# Designing a minibinder for a Lentisphaera transcriptional regulator

The target is a two-component transcriptional regulator of the winged helix family, from Lentisphaera.

Target sequence: MRKILLVDDEPTVLKLTTMILERQNFEITSFDSPLKALEATDPNDYDLIISDLVMPKLNGLKFLKEIRNQAPDSKAIIISASADIARLQETDETDTQYLSKPFKFDELVDLINSVLE

Starting binder: HESPAEKRVRLEALLRQLNVLLPEIQEQHARASRAYGRGDESARKAVIEYKLMVDLAESLIEEAEAQ

Here is the predicted structure of the unmutated complex.
């Protein structure tokens, strides 16, 4: 069973996303704060990190940078508004995938399976 | 503290996201319900879980629209 760390500061979207991914037989550990996730987890335990980009106190790219300080080969999906994604993909040399908001759950699941392939 | 303008942008984005998610959850609930109604007992848990997701999404949409 693949293990996913999921971070999103919107509680209901976090819960819905967790429930959908658990139905796809993923093991989900979720946090509503990137700081809580950094305090509570070892990123080496996860096959994939999924984070929203825009969050209070620590954005998803800075969060991922902290994750990769501990687990340099971490695979990741960053969820972001469409306006940001083209620029981020152009300037990001890491192996990070991006998903635009609003997204459908089938799009997220397809991307996860592609990254984990 | 979030400003009124920041709150409006956040709620509008949240509504756009939920309105994309809700039809997909509703379709999955309907599929699970049809399978259960045909005698597929393994669909029972899916019916329950998708119904909870529909209720959560609808409740938050109503709450956000009331703002």
């Amino acid at each position: 069973m693949r293990k996913i760390l999921l971070v999103d500061d919107e509680p209901t979207v976090l819960k819905l996303t967790t429930m959908i991914l658990e139905r796809q037989n993923f093991e989900i550990t979720s946090f509503d704060s990137p700081l809580k996730a950094l305090e509570a987890t070892d990123p080496n335990d996860y096959d994939l990190i999924i984070s929203d980009l825009v969050m209070p106190k620590l954005n998803g790219l800075k969060f991922l940078k902290e994750i990769r300080n501990q687990a340099p080969d971490s695979k990741a999906i960053i969820i972001s508004a469409s306006a940001d994604i083209a620029r981020l993909q152009e300037t990001d040399e890491t192996d990070t995938q991006y998903l635009s908001k609003p997204f459908k759950f089938d799009e997220l699941v397809d991307l996860i399976n592609s990254v984990l392939e | 503290h979030e400003s009124p303008a920041e709150k409006r942008v956040r709620l509008e984005a949240l509504l756009r996201q939920l309105n994309v998610l809700l039809p997909e959850i509703q379709e999955q609930h309907a599929r699970a319900s049809r399978a259960y109604g045909r005698g597929d007992e393994s669909a029972r848990k899916a019916v329950i879980e998708y119904k909870l997701m529909v209720d959560l999404a609808e409740s938050l949409i109503e709450e956000a629209e009331a703002q």

All structures here are modeled, and every effect on binding is computed rather than measured.

## Round 1: L21T

Is the binder predicted to bind better with L21T? No, far worse. L21, on the binder's first helix, rests against the target's K104 and F105, whereas threonine only grazes target I20. Binder I25 also loses F105. Threonine is probably too short to fill this spot, and leucine stays.

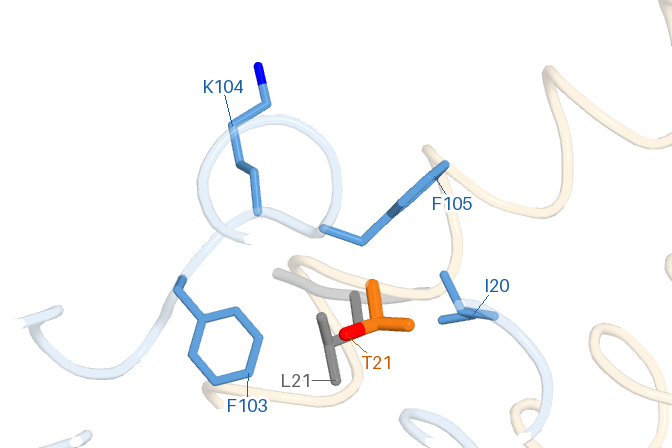
L21T near target I20 and F103 to F105, with the old side chain gray, the new one orange and target residues blue. Only one of the repeated predictions is pictured each time, with dashes for its possible hydrogen bonds; the description keeps to bonds found in a majority of the models.

## Round 2: E24T

Relative to the best design so far, is the E24T variant a tighter or a looser binder in the model? Much looser. Binder E24 lies along target K104 to D106 and hydrogen-bonds to the backbone of F105 and D106. Threonine keeps only a contact with F105. Those bonds seem to outweigh any repulsion between glutamate and the acidic D106.

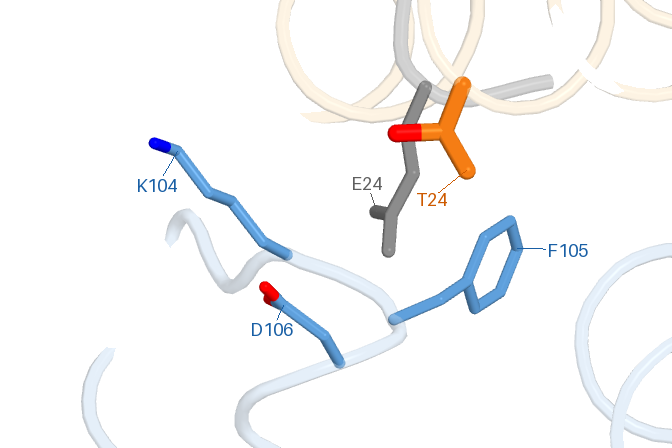
E24T beside target K104, F105 and D106.

## Round 3: H1S + E49D + L52V

Should we expect H1S + E49D + L52V to bind less or more avidly? More avidly, and all three swaps carry forward. On the binder's second helix, D49 preserves the salt bridge to target R23, while V52 settles against target M19, which leucine only brushed. Binder position 1 makes no lasting contact either way. No single swap can be credited.

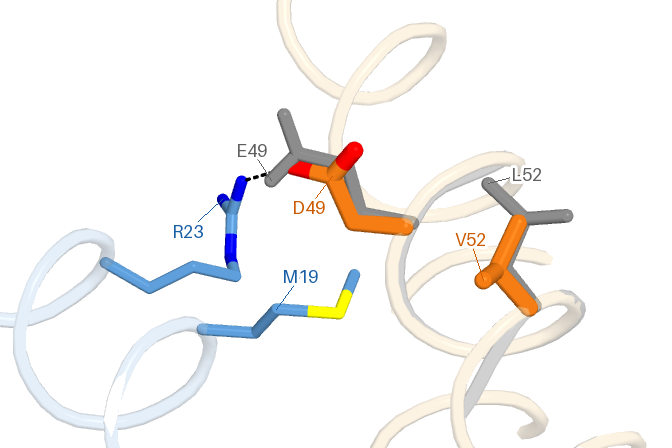
E49D and L52V with target M19 and R23.

## Round 4: L14I + K45V + M53A

Does L14I + K45V + M53A improve predicted binding? No, it worsens it. Binder M53 covers a hydrophobic patch formed by target L16, M19 and I20, which alanine hardly reaches. Binder I14 still meets target E10, and position 45 remains at the fringe of target R23. The uncovered patch is a plausible cause, though it is not tested alone.

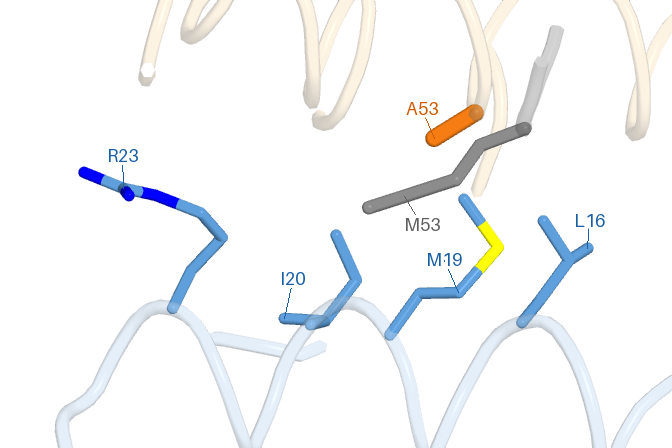
M53A facing target L16, M19, I20 and R23.

## Round 5: M53W

Is the M53W variant modeled as a tighter or a looser binder? Far looser. Tryptophan keeps target L16 and M19 but trades I20 for K15. Its binder neighbors V52 and L56 lose their hold on target M19 and L16, respectively. The rigid rings apparently fit poorly where flexible methionine can follow the surface.

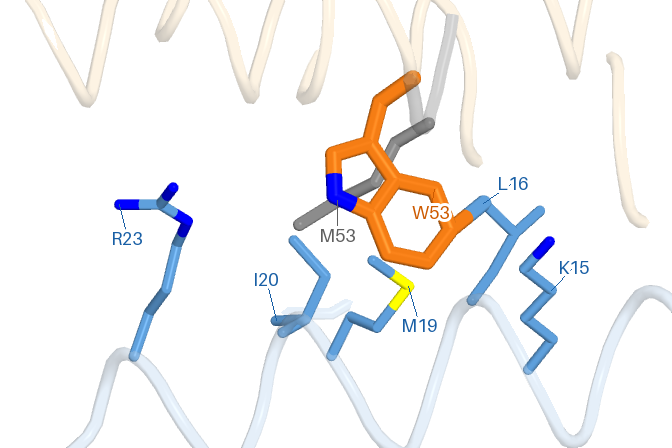
M53W among target K15, L16, M19, I20 and R23.

## Round 6: V52L

Is V52L expected to bind less or more avidly than the best design so far? About equally avidly, so valine stays. The restored leucine also lies against target M19. Either aliphatic side chain seems adequate, which suggests that L52V alone does not account for the gain in round 3.

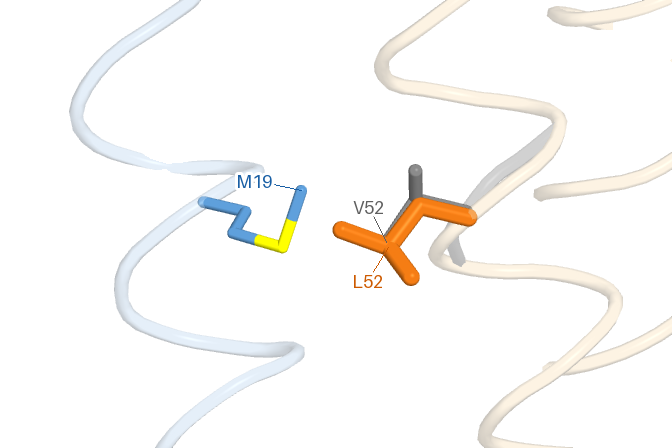
V52L next to target M19.

## Round 7: A46M + A57L + L60M

Does the model favor A46M + A57L + L60M? No, predicted binding is far worse. Binder M46 and L57 lean on target R23 and L16, respectively, where the alanines scarcely reached, and M60 keeps leucine's contact with target T12. The added contacts do not explain the drop.

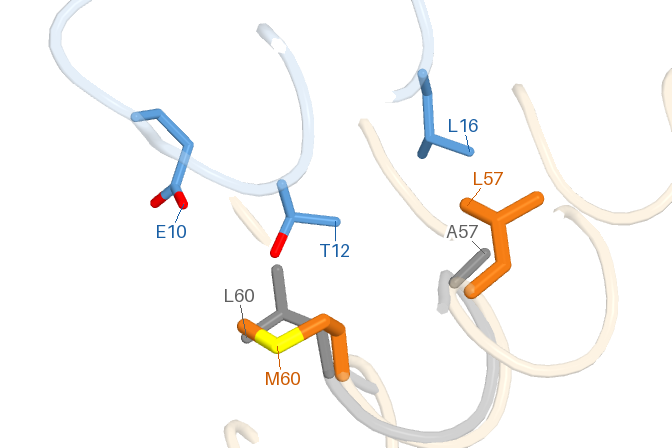
L60M and A57L with target E10, T12 and L16.

## Round 8: L14F

Does L14F tighten or loosen predicted binding? It loosens it greatly. Binder L14 sits against E10 in a target loop, but phenylalanine ends up on target M19 as the whole binder shifts. Binder L21 loses target K104, and binder I25 loses target F105. The ring may be too bulky for the original arrangement.

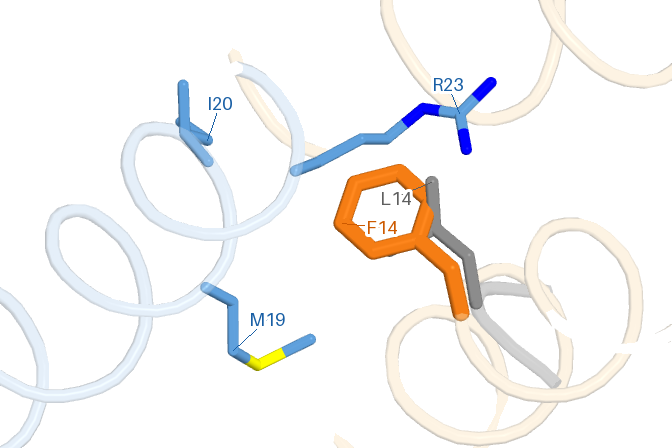
L14F near target M19, I20 and R23, with the old binder overlaid on the new pose.

## Round 9: L14S + R16V + Q17F

Is L14S + R16V + Q17F predicted to bind less or more avidly? Much less avidly. Binder Q17 lies on target P102 and F103 and hydrogen-bonds to the F103 backbone. Phenylalanine adds target V13 but cannot make that bond. Serine largely gives up target E10, while binder position 16 stays marginal. The changes at 14 and 17 could both contribute.

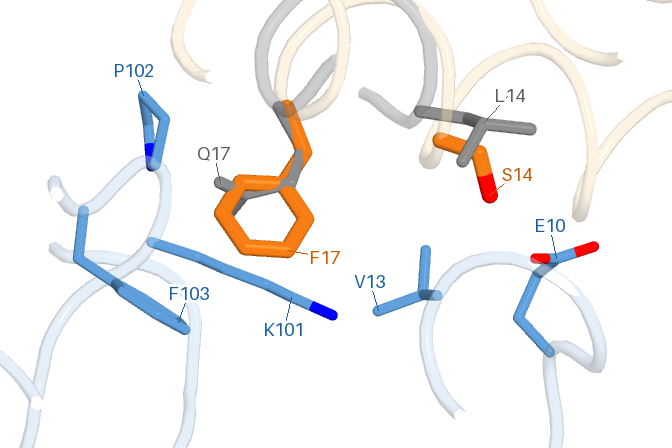
Q17F and L14S with target E10, V13 and K101 to F103.

## Round 10: L60R

Does the binder bind better with L60R in the model? Yes, better, and the swap carries forward. On the second helix, arginine keeps leucine's contact with target T12 and adds a salt bridge to target E10. A long, positive side chain plausibly suits this polar, acidic spot. Binder L21 also gains target F103, and binder I25 gains target L16.

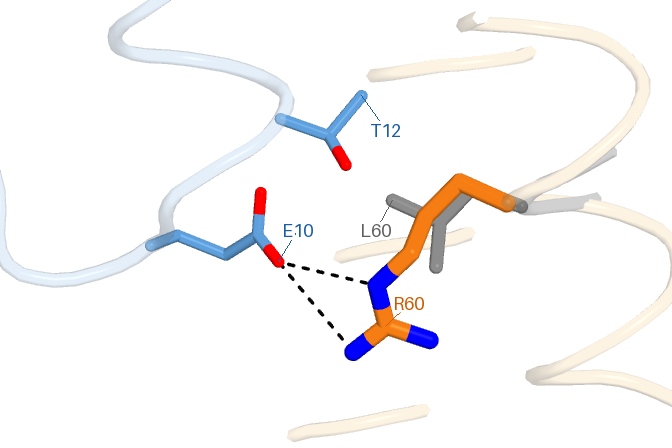
L60R beside target E10 and T12.

## Round 11: L21Q + I25L + G37S

Is L21Q + I25L + G37S a tighter or a looser binder by prediction? Neither; it roughly matches the best design so far, which stands. Binder Q21 and L25 both hold target F105 while shedding their other contacts, and position 37 is off the interface. Glutamine's tolerance here hints that reach matters more than strict hydrophobicity at 21.

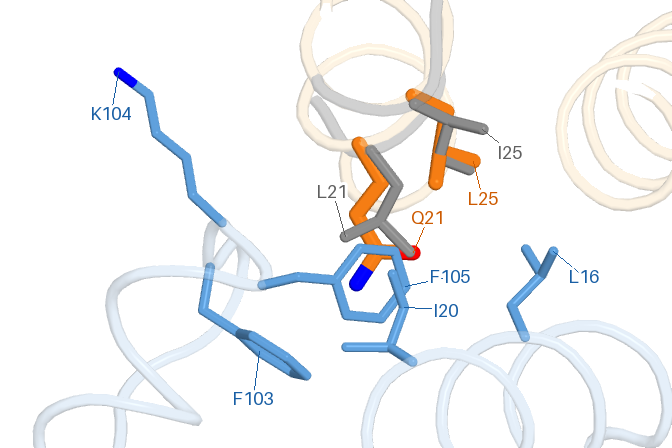
L21Q and I25L with target L16, I20 and F103 to F105.

## Round 12: L21A + A46D + M53F

Should L21A + A46D + M53F bind less or more avidly, according to the model? Less avidly. Binder D46 gains a salt bridge to target R23, and F53 extends from the hydrophobic patch to R23 too. However, binder A21 retains only target F105, Y50 loses its hydrogen bond to R23, and V52 leaves target M19. A short residue at 21 and a ring at 53 are both suspects.

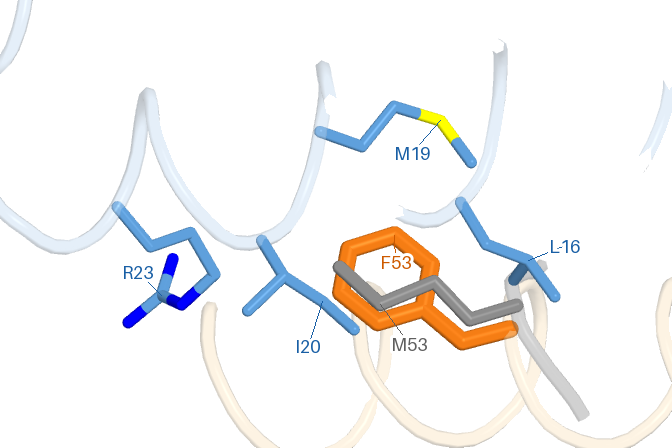
M53F against target L16, M19, I20 and R23.

## Round 13: D49V

Is predicted binding better with D49V? No, about the same, and aspartate stays. Valine replaces the salt bridge to target R23 with nonpolar contact against the same residue. That charge pair thus appears dispensable, perhaps because arginine also offers a hydrocarbon stem.

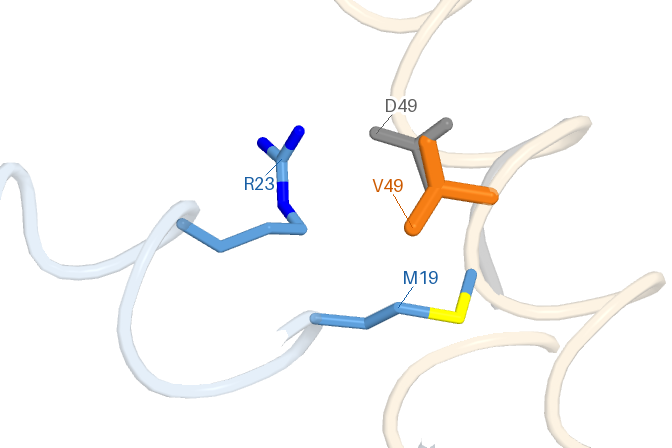
D49V near target M19 and R23.

## Round 14: L21M + K45D + R60K

Is L21M + K45D + R60K expected to bind more tightly or more loosely? Neither, so nothing is kept. Binder M21 holds target F103 and F105, and D45 remains peripheral. Binder K60 touches target T12 without bridging to E10. That bridge is evidently not essential in this combination, though the other swaps might mask a cost.

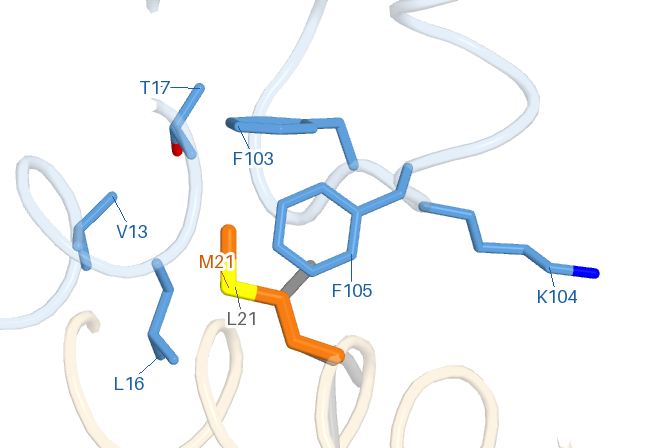
L21M among target V13, L16, T17 and F103 to F105.

## Round 15: Q17M + D49F + A57I

Does Q17M + D49F + A57I bind less or more avidly in the model? About equally avidly, and the design is unchanged. Binder M17 stays on target P102 and F103 without the backbone hydrogen bond. Binder F49 exchanges its salt bridge for contact with target M19 and R23, and I57 reaches target L16. Gains may offset losses, or methionine's slender shape may suffice at 17.

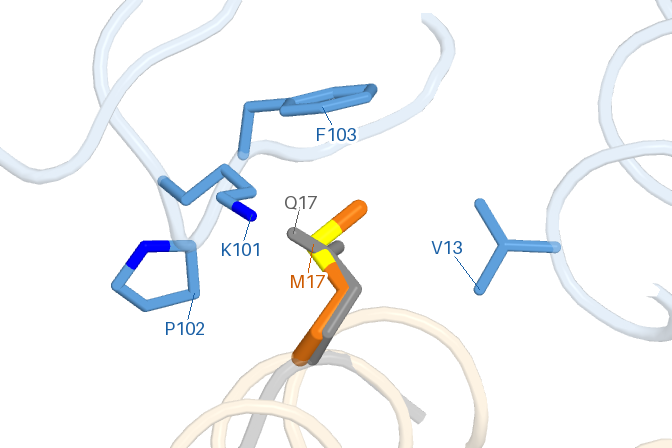
Q17M with target V13 and K101 to F103.

## Round 16: V20Y + E24V + L56S

Does V20Y + E24V + L56S improve modeled binding? No, binding is worse. Binder Y20 adds target F103 to valine's contacts with P102 and K104, but V24 has no lasting contact and forfeits the backbone hydrogen bonds. Binder S56 trades target L16 for a hydrogen bond to K15. Given round 2, losing E24 probably contributes.

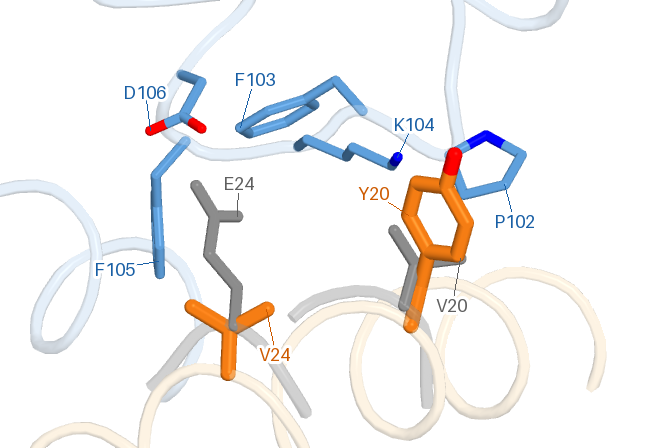
V20Y and E24V along target P102 to D106.

## Round 17: L14K + L21Y + A46Y

Is L14K + L21Y + A46Y predicted to be a tighter or a looser binder? Much looser. Binder K14 forms salt bridges to target D8, D9 and D52 but approaches the positive K101. Binder Y21 reaches target L16 and I20 and hydrogen-bonds to T17, while Y46 meets target R23. Meanwhile, binder E24 loses its bond to the D106 backbone, and I25 loses F105. The new contacts may come at the expense of the fit along this target segment.

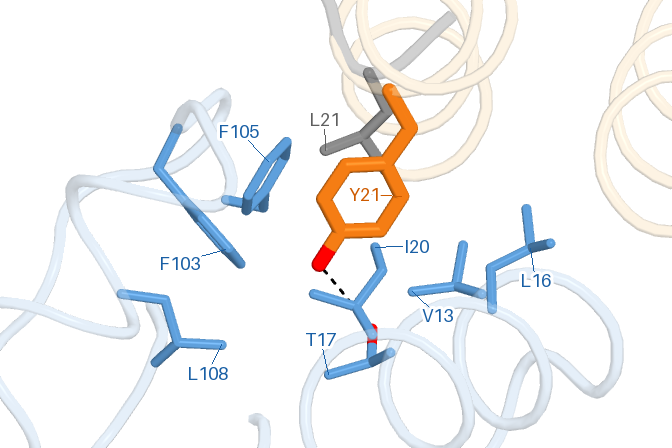
L21Y among target V13, L16, T17, I20, F103, F105 and L108.

## Round 18: Q17W

Would Q17W be expected to bind less or more avidly? Less avidly. Tryptophan keeps glutamine's contacts, including the hydrogen bond to the target F103 backbone, and adds target V13 and K101. Binder L21, however, loses F103. The bond is intact, so bulk is the likelier problem.

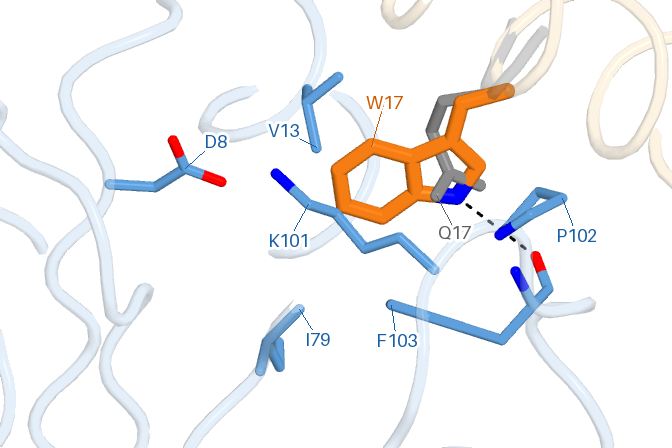
Q17W surrounded by target D8, V13, I79 and K101 to F103.

## Round 19: L14V + Q17L + R60H

Is binding predicted to be better with L14V + Q17L + R60H? No, worse. Binder V14 still meets target E10, and L17 gains target V13 but lacks the backbone hydrogen bond. Binder H60 hydrogen-bonds to target E10 and T12 in place of the salt bridge. The loss cannot be assigned to any one swap.

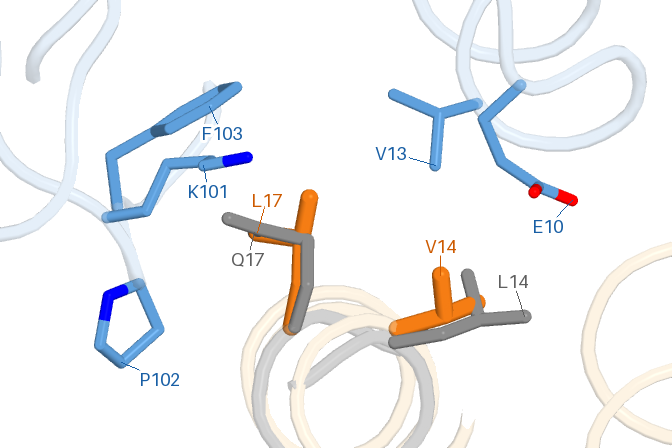
Q17L and L14V with target E10, V13 and K101 to F103.

## The resulting design

The best design overall comes from round 10 and carries H1S + E49D + L52V + L60R. It is predicted to bind far better than the start, with a confidently modeled interface.

Final binder: SESPAEKRVRLEALLRQLNVLLPEIQEQHARASRAYGRGDESARKAVIDYKVMVDLAESRIEEAEAQ

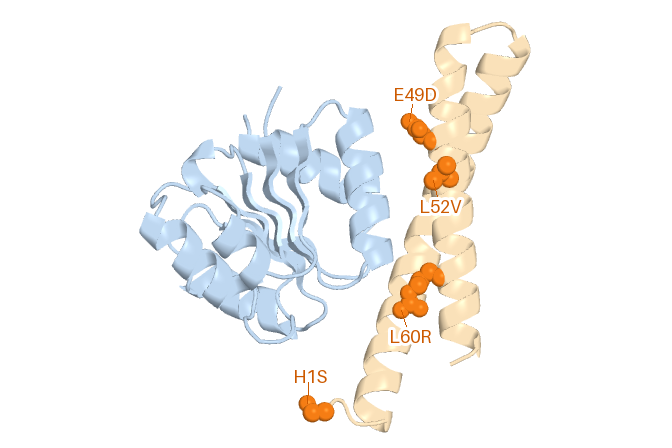
The final complex, with the target pale blue, the binder pale orange and side chains that differ from the start as orange spheres.

## What this target wants

Along target P102 to D106, the predictions favor a close fit from binder Q17, V20, L21, E24 and I25. Keep glutamate at 24 for its backbone hydrogen bonds. Position 21 seems to need reach without a ring: leucine serves, and methionine and glutamine are tolerated in combinations. At 17, slender glutamine or methionine is preferred.

On the target's L16, M19 and I20 patch, the predictions favor flexible methionine at binder 53, flanked by valine or leucine at 52 and leucine at 56. Binder Y50 and position 49 meet target R23, and 49 accepts acidic or hydrophobic side chains. Near target E10, leucine is favored at binder 14 and arginine at 60, although a combination with lysine at 60 does about as well.

Avoid aromatic rings at binder 14, 17, 21 and 53, and short side chains at 21, 24 and 53, remembering that several of these appear only alongside other swaps. Extra contacts, even salt bridges, do not by themselves make a better predicted binder.